The target was a DUF4286 family protein: MTRIFYAVTATLPDEQTAREYLAWLEDGHVDAVIDAGAHSGMIVRLDPGAPGMVPGCPGGAAPGSPRPRVETQYVFATRERFDRYVQRDAPALRADGLKRFPPERGIVFARRTGVIV

The starting design was a 68-residue minibinder: GPEVNLDGMKSLREAYRVSVRYLLSLPNEQRAIFNFEVKGIEYRHYMTREYAELELEIIEEEEAEEEQ

In silico complex, binder last:
Amino acid sequence: MTRIFYAVTATLPDEQTAREYLAWLEDGHVDAVIDAGAHSGMIVRLDPGAPGMVPGCPGGAAPGSPRPRVETQYVFATRERFDRYVQRDAPALRADGLKRFPPERGIVFARRTGVIV
Amino acid sequence: GPEVNLDGMKSLREAYRVSVRYLLSLPNEQRAIFNFEVKGIEYRHYMTREYAELELEIIEEEEAEEEQ
């Protein structure tokens, strides 16, 4: 049985947008991904860079301004459940996220998948 | 399901194991949310009972190995 790790990292333009994004995640989005087949979800407020450092984020903010990053991590119990989520549910859930957080708001999404060993 | 704040967690492993056991101790709960902080990082962990049941076996094997 192969467990699948799936993560979405959002880089946000400022703290107010990060708080809005976190509220959206907590107000039903993570529950919807679990309803779609994820067995767990974890919301992580990623560490800021060290004081005085410029974060090395691609496509980034103005130099010298750390941008908040929020990551949602999911585990799917099997590849079949993950593939079903990708096929059936992910398009609508991603569209909902992009409607609320379009690129014009300065939010950048990155996604990673992997096998849990 | 319940939303639980875990205080004094020293590691992700500890928080994870406590969370799994907490949910399984509640006979009719199918989901729970666990909030905790480890080394200054805040986490909000959504867990299903099905996941907790599968993970408990792994946790028990890991703990048995740690005793060796």

All structures and outcomes described here are computed predictions, and none was measured.

Round 1 made p.Arg44Met in the binder's third strand, where the arginine lay against target Glu26 and Ile43 and shared a backbone hydrogen bond with Ile43. The variant was predicted to bind worse than the start and was dropped. It could not be placed reliably on the target. Methionine is long but neutral, so the loss of positive charge near Glu26 may have mattered.

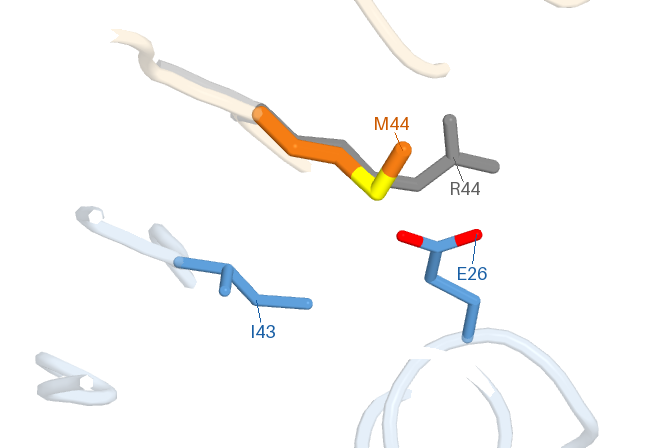
Binder mutation p.Arg44Met beside target Glu26 and Ile43, with the old side chain gray, the new one orange and target residues blue. In every panel, a dashed line is a polar contact in that particular model; only those that persist from model to model count as bonds in the text.

Round 2 tried p.Tyr46Arg on the same strand. The tyrosine rested on target Val30, Ile34, Gly41 and Ile43, its backbone hydrogen-bonded to that of Gly41. The modelled interface deteriorated, and the starting design stayed. No dependable binding mode emerged, plausibly because a charged group suits this largely hydrophobic patch poorly.

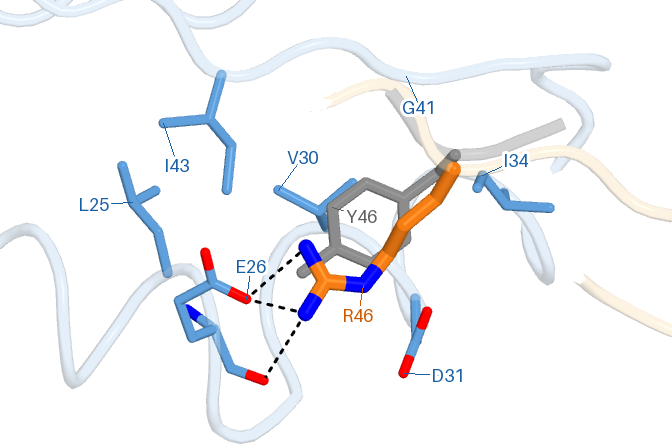
Binder p.Tyr46Arg with target residues including Val30, Ile34, Gly41 and Ile43.

Round 3 combined p.Val18Ala, at a first-helix position without persistent target contact, and p.His45Gln, where the histidine leaned on target Met42. The pair was predicted to be tolerated but was not kept. Binder Gln45 still met Met42 and hydrogen-bonded to the backbone of target Gly41, suggesting that another polar side chain can serve here.

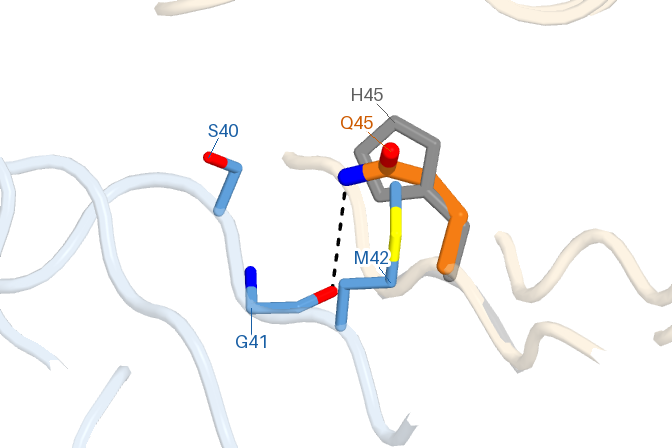
Binder p.His45Gln with target Ser40, Gly41 and Met42.

In round 4, p.Glu42Pro replaced a third-strand residue that only grazed target Ile43, Val44 and Arg45. The mutation was predicted to be damaging and was discarded. The binder's placement became uncertain. Proline lacks an amide hydrogen and restricts the backbone, so it probably disturbed the strand's pairing with the target.

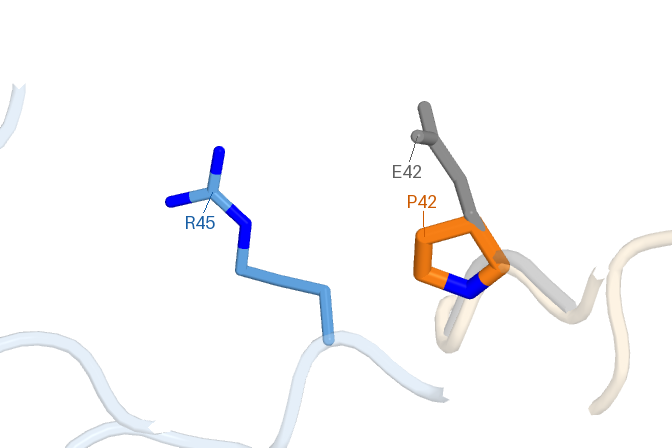
Binder p.Glu42Pro with target Arg45.

Round 5 introduced p.Met9Ile and p.Lys39Asp, both at binder loop positions with no consistent target contact. The modelled interface improved, making this the best design so far. Neither new residue engaged the target, although binder Leu54 now lay against target Met1. The contacts do not really explain the gain, and neither mutation can be credited alone.

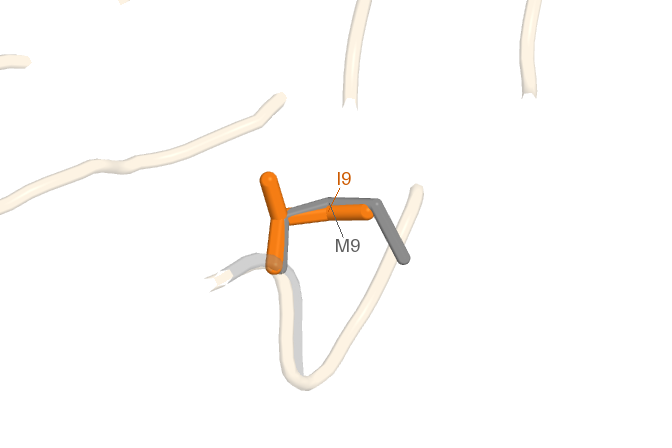
Binder p.Met9Ile, with no target residue near enough to draw.

Round 6 added p.Tyr46Gly and p.Glu55Tyr to that design. Binder Tyr46 had covered the hydrophobic patch around target Val30 and Ile34, while Glu55, in the binder's second helix, had formed a salt bridge with target Arg3. The variant was predicted to bind far worse and was set aside. No trustworthy complex remained. Stripping a side chain from the patch, loosening the strand and removing a charge could each have contributed.

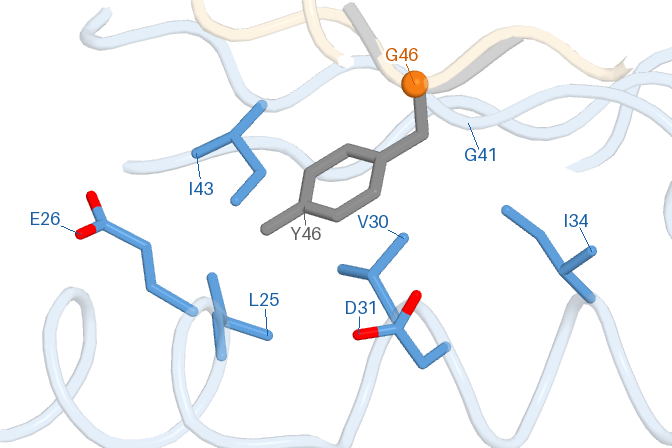
Binder p.Tyr46Gly, laid onto the earlier design's pose, with target residues including Val30, Ile34 and Ile43.

Round 7 tested p.Arg44Phe, again replacing the arginine next to target Glu26 and Ile43. The modelled interface deteriorated sharply, so arginine stayed. The variant found no well-defined position on the target. Aromatic bulk, like methionine, seemed a poor substitute for a positive side chain beside a glutamate.

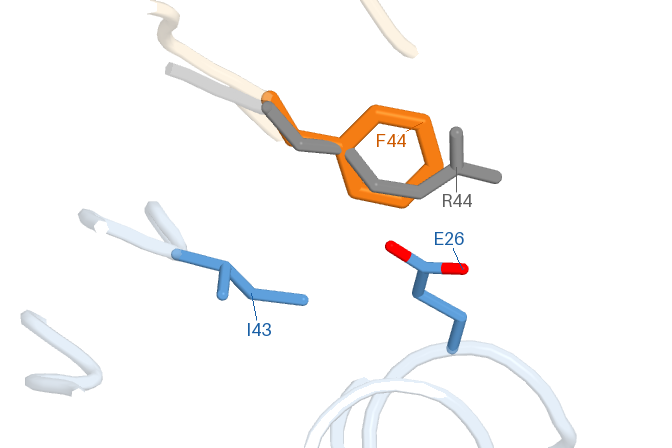
Binder p.Arg44Phe with target Glu26 and Ile43.

Round 8 paired p.Arg44Leu with p.His45Tyr, changing the binder's contact with target Glu26 and Ile43 and its neighbouring contact with Met42. Together they were predicted to be damaging, and neither was retained. The new contacts could not be read with confidence. The result fitted the other hydrophobic replacements of binder Arg44, though the tyrosine may have shared the blame.

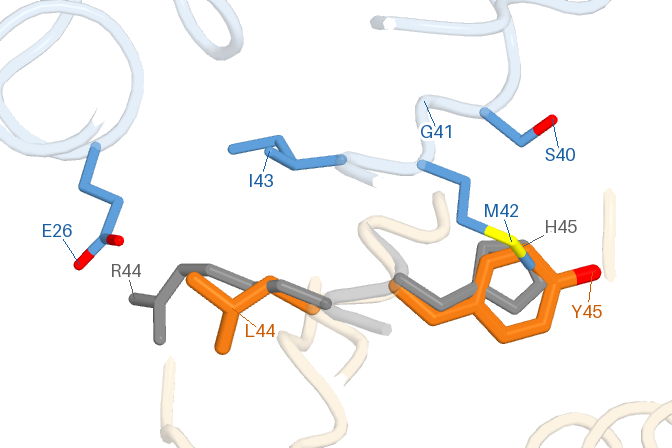
Binder p.Arg44Leu and p.His45Tyr with target Glu26, Ser40, Gly41, Met42 and Ile43.

Round 9 made p.Arg31Leu in the binder's second strand, where the arginine formed salt bridges with target Asp31 and Asp35 and touched Ile34. Predicted binding was essentially unchanged, and the mutation was not adopted. The leucine only brushed target Asp31 and Ile34, while binder Tyr16 settled against target Met42. Perhaps the salt bridges were worth little, as is common on protein surfaces, or the new packing compensated.

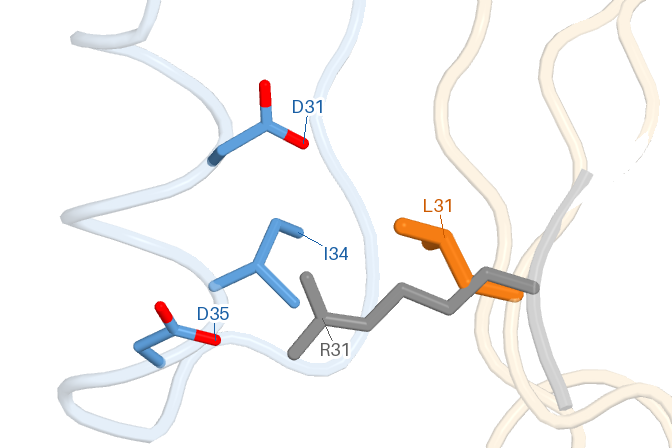
Binder p.Arg31Leu with target Asp31, Ile34 and Asp35.

Round 10 brought p.His45Val and p.Tyr46Val, replacing the residues over target Met42 and the hydrophobic patch, respectively. This design was predicted to bind much worse and was dropped. It docked in no convincing way. Valine favors strands, so the likelier problem was that short side chains could not cover what the rings had.

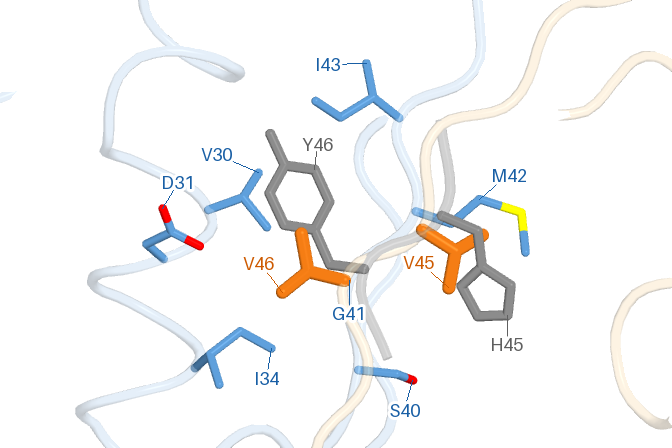
Binder p.His45Val and p.Tyr46Val with target residues including Val30, Ile34, Met42 and Ile43.

Round 11 combined p.Ile41Thr and p.Leu54Ala. Binder Ile41, in the third strand, had made glancing contact with target Val44, Arg45 and Asp47, and Leu54, in the binder's second helix, had rested on target Met1. The modelled interface improved greatly, and this became the best design so far. Thr41 hydrogen-bonded to target Asp47, Ala54 made no lasting contact, and binder Tyr16 came against target Met42. A hydroxyl plausibly suits an aspartate neighbour better than a hydrocarbon does, but the two mutations were not tested separately.

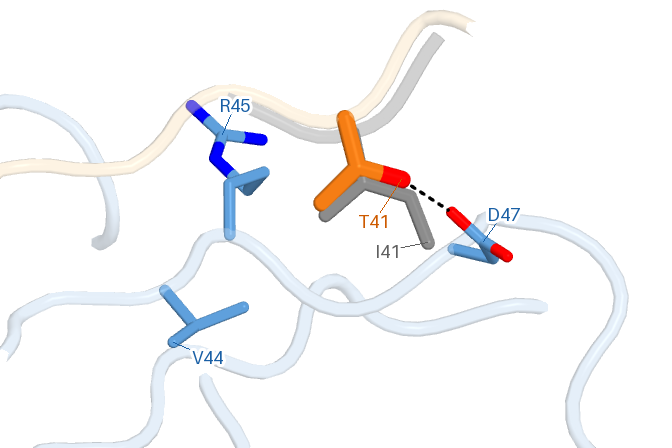
Binder p.Ile41Thr with target Val44, Arg45 and Asp47.

In round 12, p.Glu61Lys reversed a charge in the binder's second helix, at a site with no regular target contact. It was predicted to be tolerated and was not carried forward. The lysine found no partner either, which probably explains the indifference.

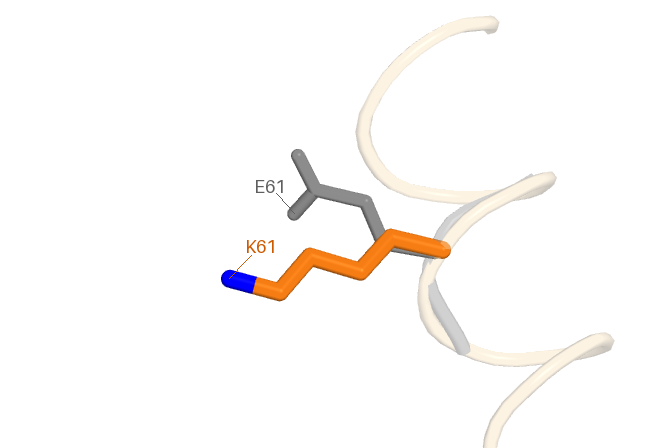
Binder p.Glu61Lys, with no target residue near enough to draw.

Round 13 joined p.Phe36Gly, at a second-strand residue that skimmed target Met42, with p.Tyr46Ile, whose tyrosine now touched target Asp31 as well as its usual patch. The combination was predicted to be severely damaging and was rejected. The complex was too uncertain to interpret. Hydrophobicity alone may not suffice at binder position 46, although glycine in the second strand could also have destabilized the fold.

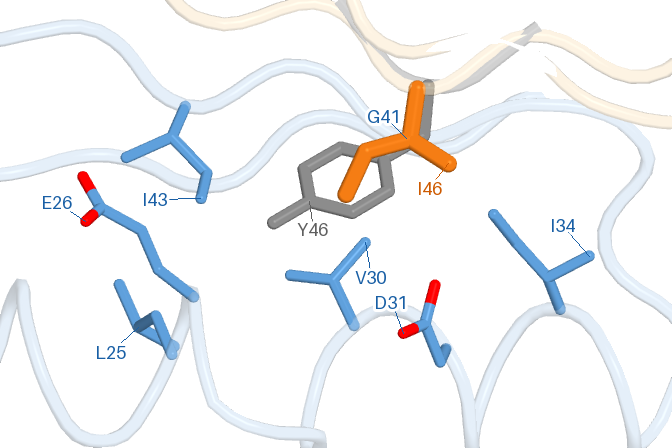
Binder p.Tyr46Ile with target residues including Val30, Asp31, Ile34 and Ile43.

Round 14 tried p.Arg31Val and p.Phe36Tyr. The arginine had touched target Ile34 and formed a salt bridge with Asp35, and the phenylalanine had just reached target Met42. The modelled interface deteriorated markedly, and both mutations were discarded. Binder Val31 had no stable contact, and Tyr36 remained marginal. Binder His45 gained a hydrogen bond to target Ser40, while binder Tyr46 lost its contact with target Asp31. Since leucine had been tolerated at position 31, lost charge seems an incomplete explanation; valine's shape or the added hydroxyl at 36 may have mattered.

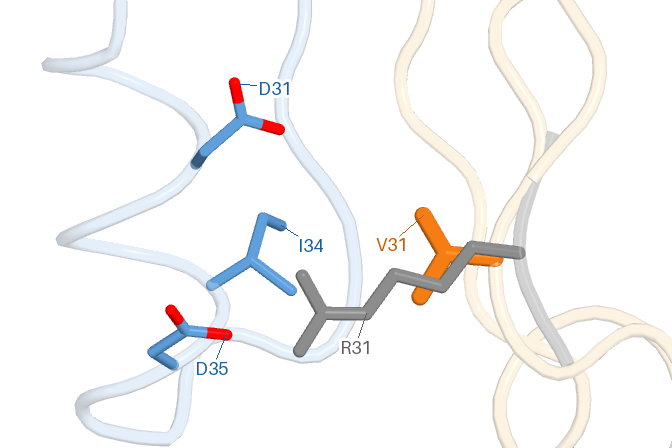
Binder p.Arg31Val with target Asp31, Ile34 and Asp35.

Round 15 made p.Tyr51His in the binder's second helix, where the tyrosine lay against target His39 and Ser40. The variant was predicted to bind far worse, so tyrosine stayed. The histidine kept those neighbours and even hydrogen-bonded to Ser40, but binder Tyr46 again lost touch with target Asp31. The larger ring may have seated the binder in a way that a hydrogen bond could not replace.

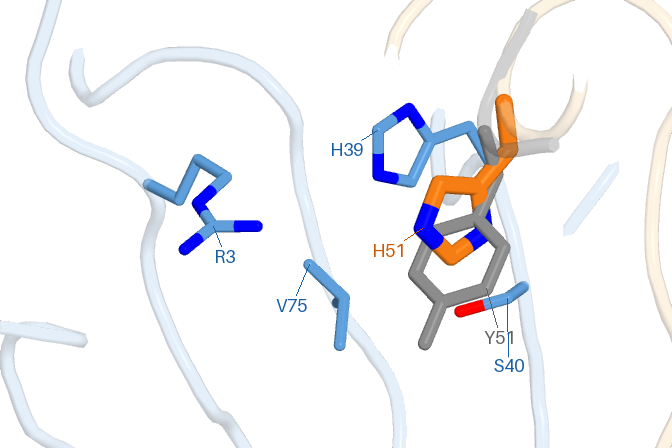
Binder p.Tyr51His with target Arg3, His39, Ser40 and Val75.

Round 16 introduced p.Tyr16Asn in the binder's first helix, where the tyrosine had been resting on target Met42. This was predicted to be strongly advantageous and gave the best design so far. Asn16 had no sustained target contact, while binder His45 gained a hydrogen bond to target Ser40. Removing the ring may have eased crowding around Met42. The hydrogen bond alone is a doubtful explanation, since it also appeared in round 14.

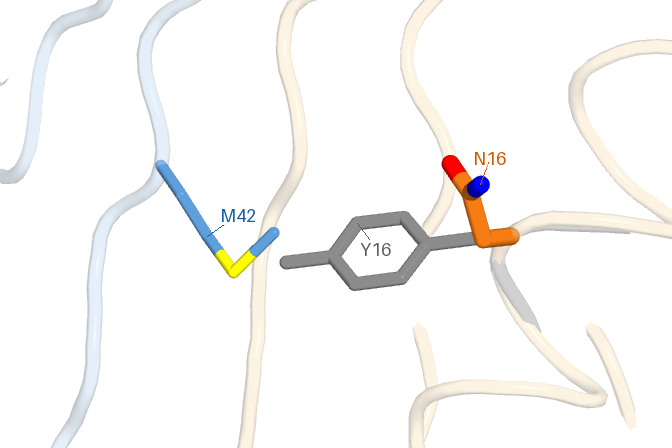
Binder p.Tyr16Asn with target Met42.

Round 17 paired p.Glu42Gln with p.Glu62Gln. Binder Glu42 by now lay against target Arg45 and shared a backbone hydrogen bond with it, whereas Glu62, in the binder's second helix, had no settled contact. The modelled interface held about level, and neither mutation was kept. Gln42 preserved the backbone bond without the packing, and binder Tyr51 reached target Val75. Taken with the proline result, this suggests that the backbone matters more than the charge at position 42.

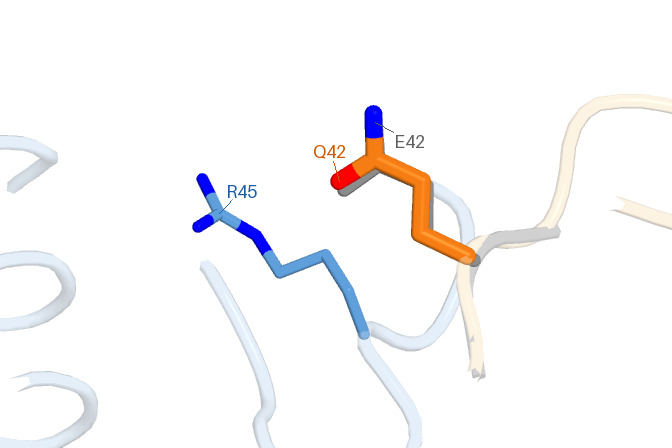
Binder p.Glu42Gln with target Arg45.

Round 18 tested p.Arg44Asp and p.Glu55Asp, changing the arginine beside target Glu26 and Ile43 and the glutamate paired with target Arg3. The design was predicted to bind much worse and was dropped. Asp55 kept its salt bridge and Asp44 its backbone bond, and binder Asp44 and Glu42 formed salt bridges with target Arg45. However, Asp44 put negative charge near Glu26. Binder His45 also lost its hydrogen bond to target Ser40, and binder Tyr46 and Glu50 lost their packing against target Ile34 and His39, respectively. Repulsion and looser packing probably outweighed the new ion pairs.

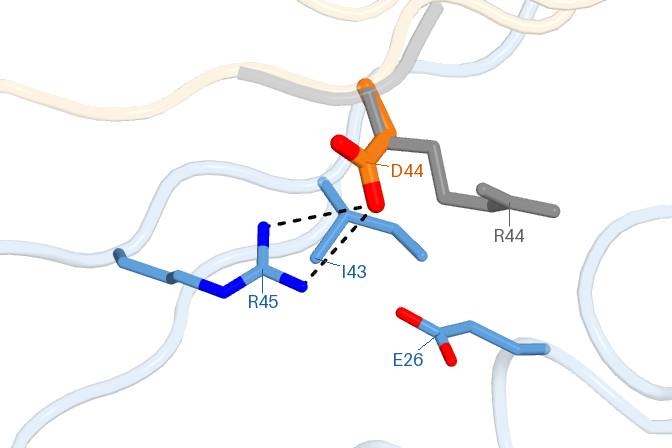
Binder p.Arg44Asp with target Glu26, Ile43 and Arg45.

Round 19 restored two starting residues through p.Ile9Met and p.Thr41Ile. Binder Ile9 had no persistent contact, and Thr41 at this stage only grazed target Val44 and Arg45. The pair was predicted to be tolerated, leaving the best design so far in place. Met9 likewise had no steady partner, and Ile41 grazed the same residues. This cautions against crediting the gain in round 11 to the threonine's hydrogen bond alone.

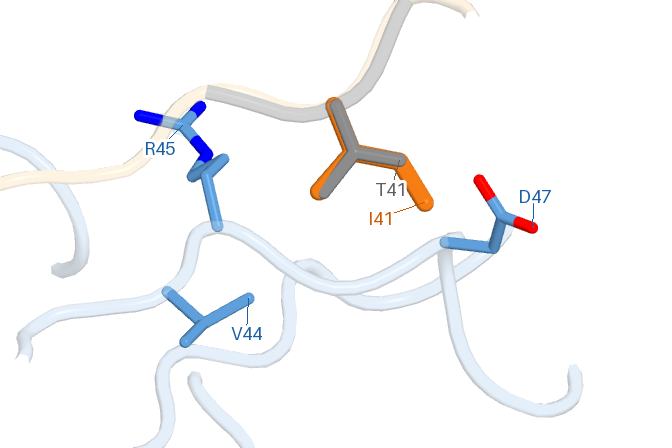
Binder p.Thr41Ile with target Val44, Arg45 and Asp47.

The best design overall came from round 16 and carried p.Met9Ile, p.Tyr16Asn, p.Lys39Asp, p.Ile41Thr and p.Leu54Ala. It was predicted to bind far better than the start, with a confidently modelled interface.

Its sequence was: GPEVNLDGIKSLREANRVSVRYLLSLPNEQRAIFNFEVDGTEYRHYMTREYAEAELEIIEEEEAEEEQ

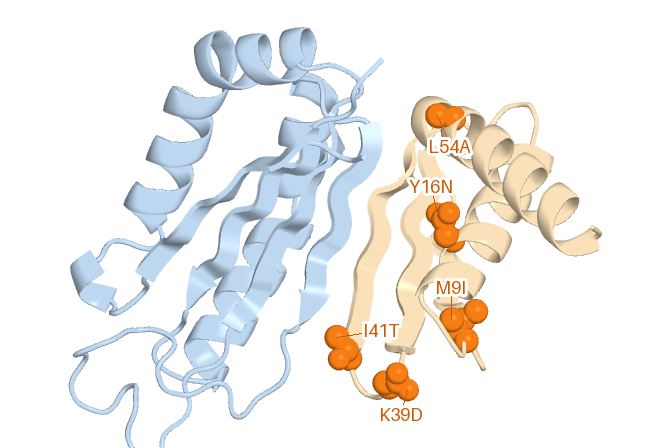
The whole final complex, with the target pale blue, the binder pale orange and the side chains that differ from the start as orange spheres.

Against this target, the predictions favored a binder strand paired along the target's strand, with backbone hydrogen bonds from binder positions 42, 44, 46 and 48 to target Arg45, Ile43, Gly41 and His39, respectively. They favored a long, positive side chain at binder position 44, beside target Glu26, and tyrosine's large ring at 46, over target Val30, Ile34 and Ile43. Every variant that replaced either fared worse, although many carried a second mutation. Binder Tyr43 covered target Met42 and Val44 but was never varied, while binder positions 42 and 45 accepted glutamine. In the binder's second helix, tyrosine was much preferred to histidine at 51, against target His39 and Ser40, and the acidic Glu50 and Glu55 paired with target Arg81 and Arg3.

The predictions also favored the smaller, polar asparagine over tyrosine at binder position 16, and allowed either arginine or leucine at 31. They argued against proline in the pairing strand, hydrophobic or acidic residues at 44, charged or small residues at 46, and trading established packing for an extra hydrogen bond or salt bridge.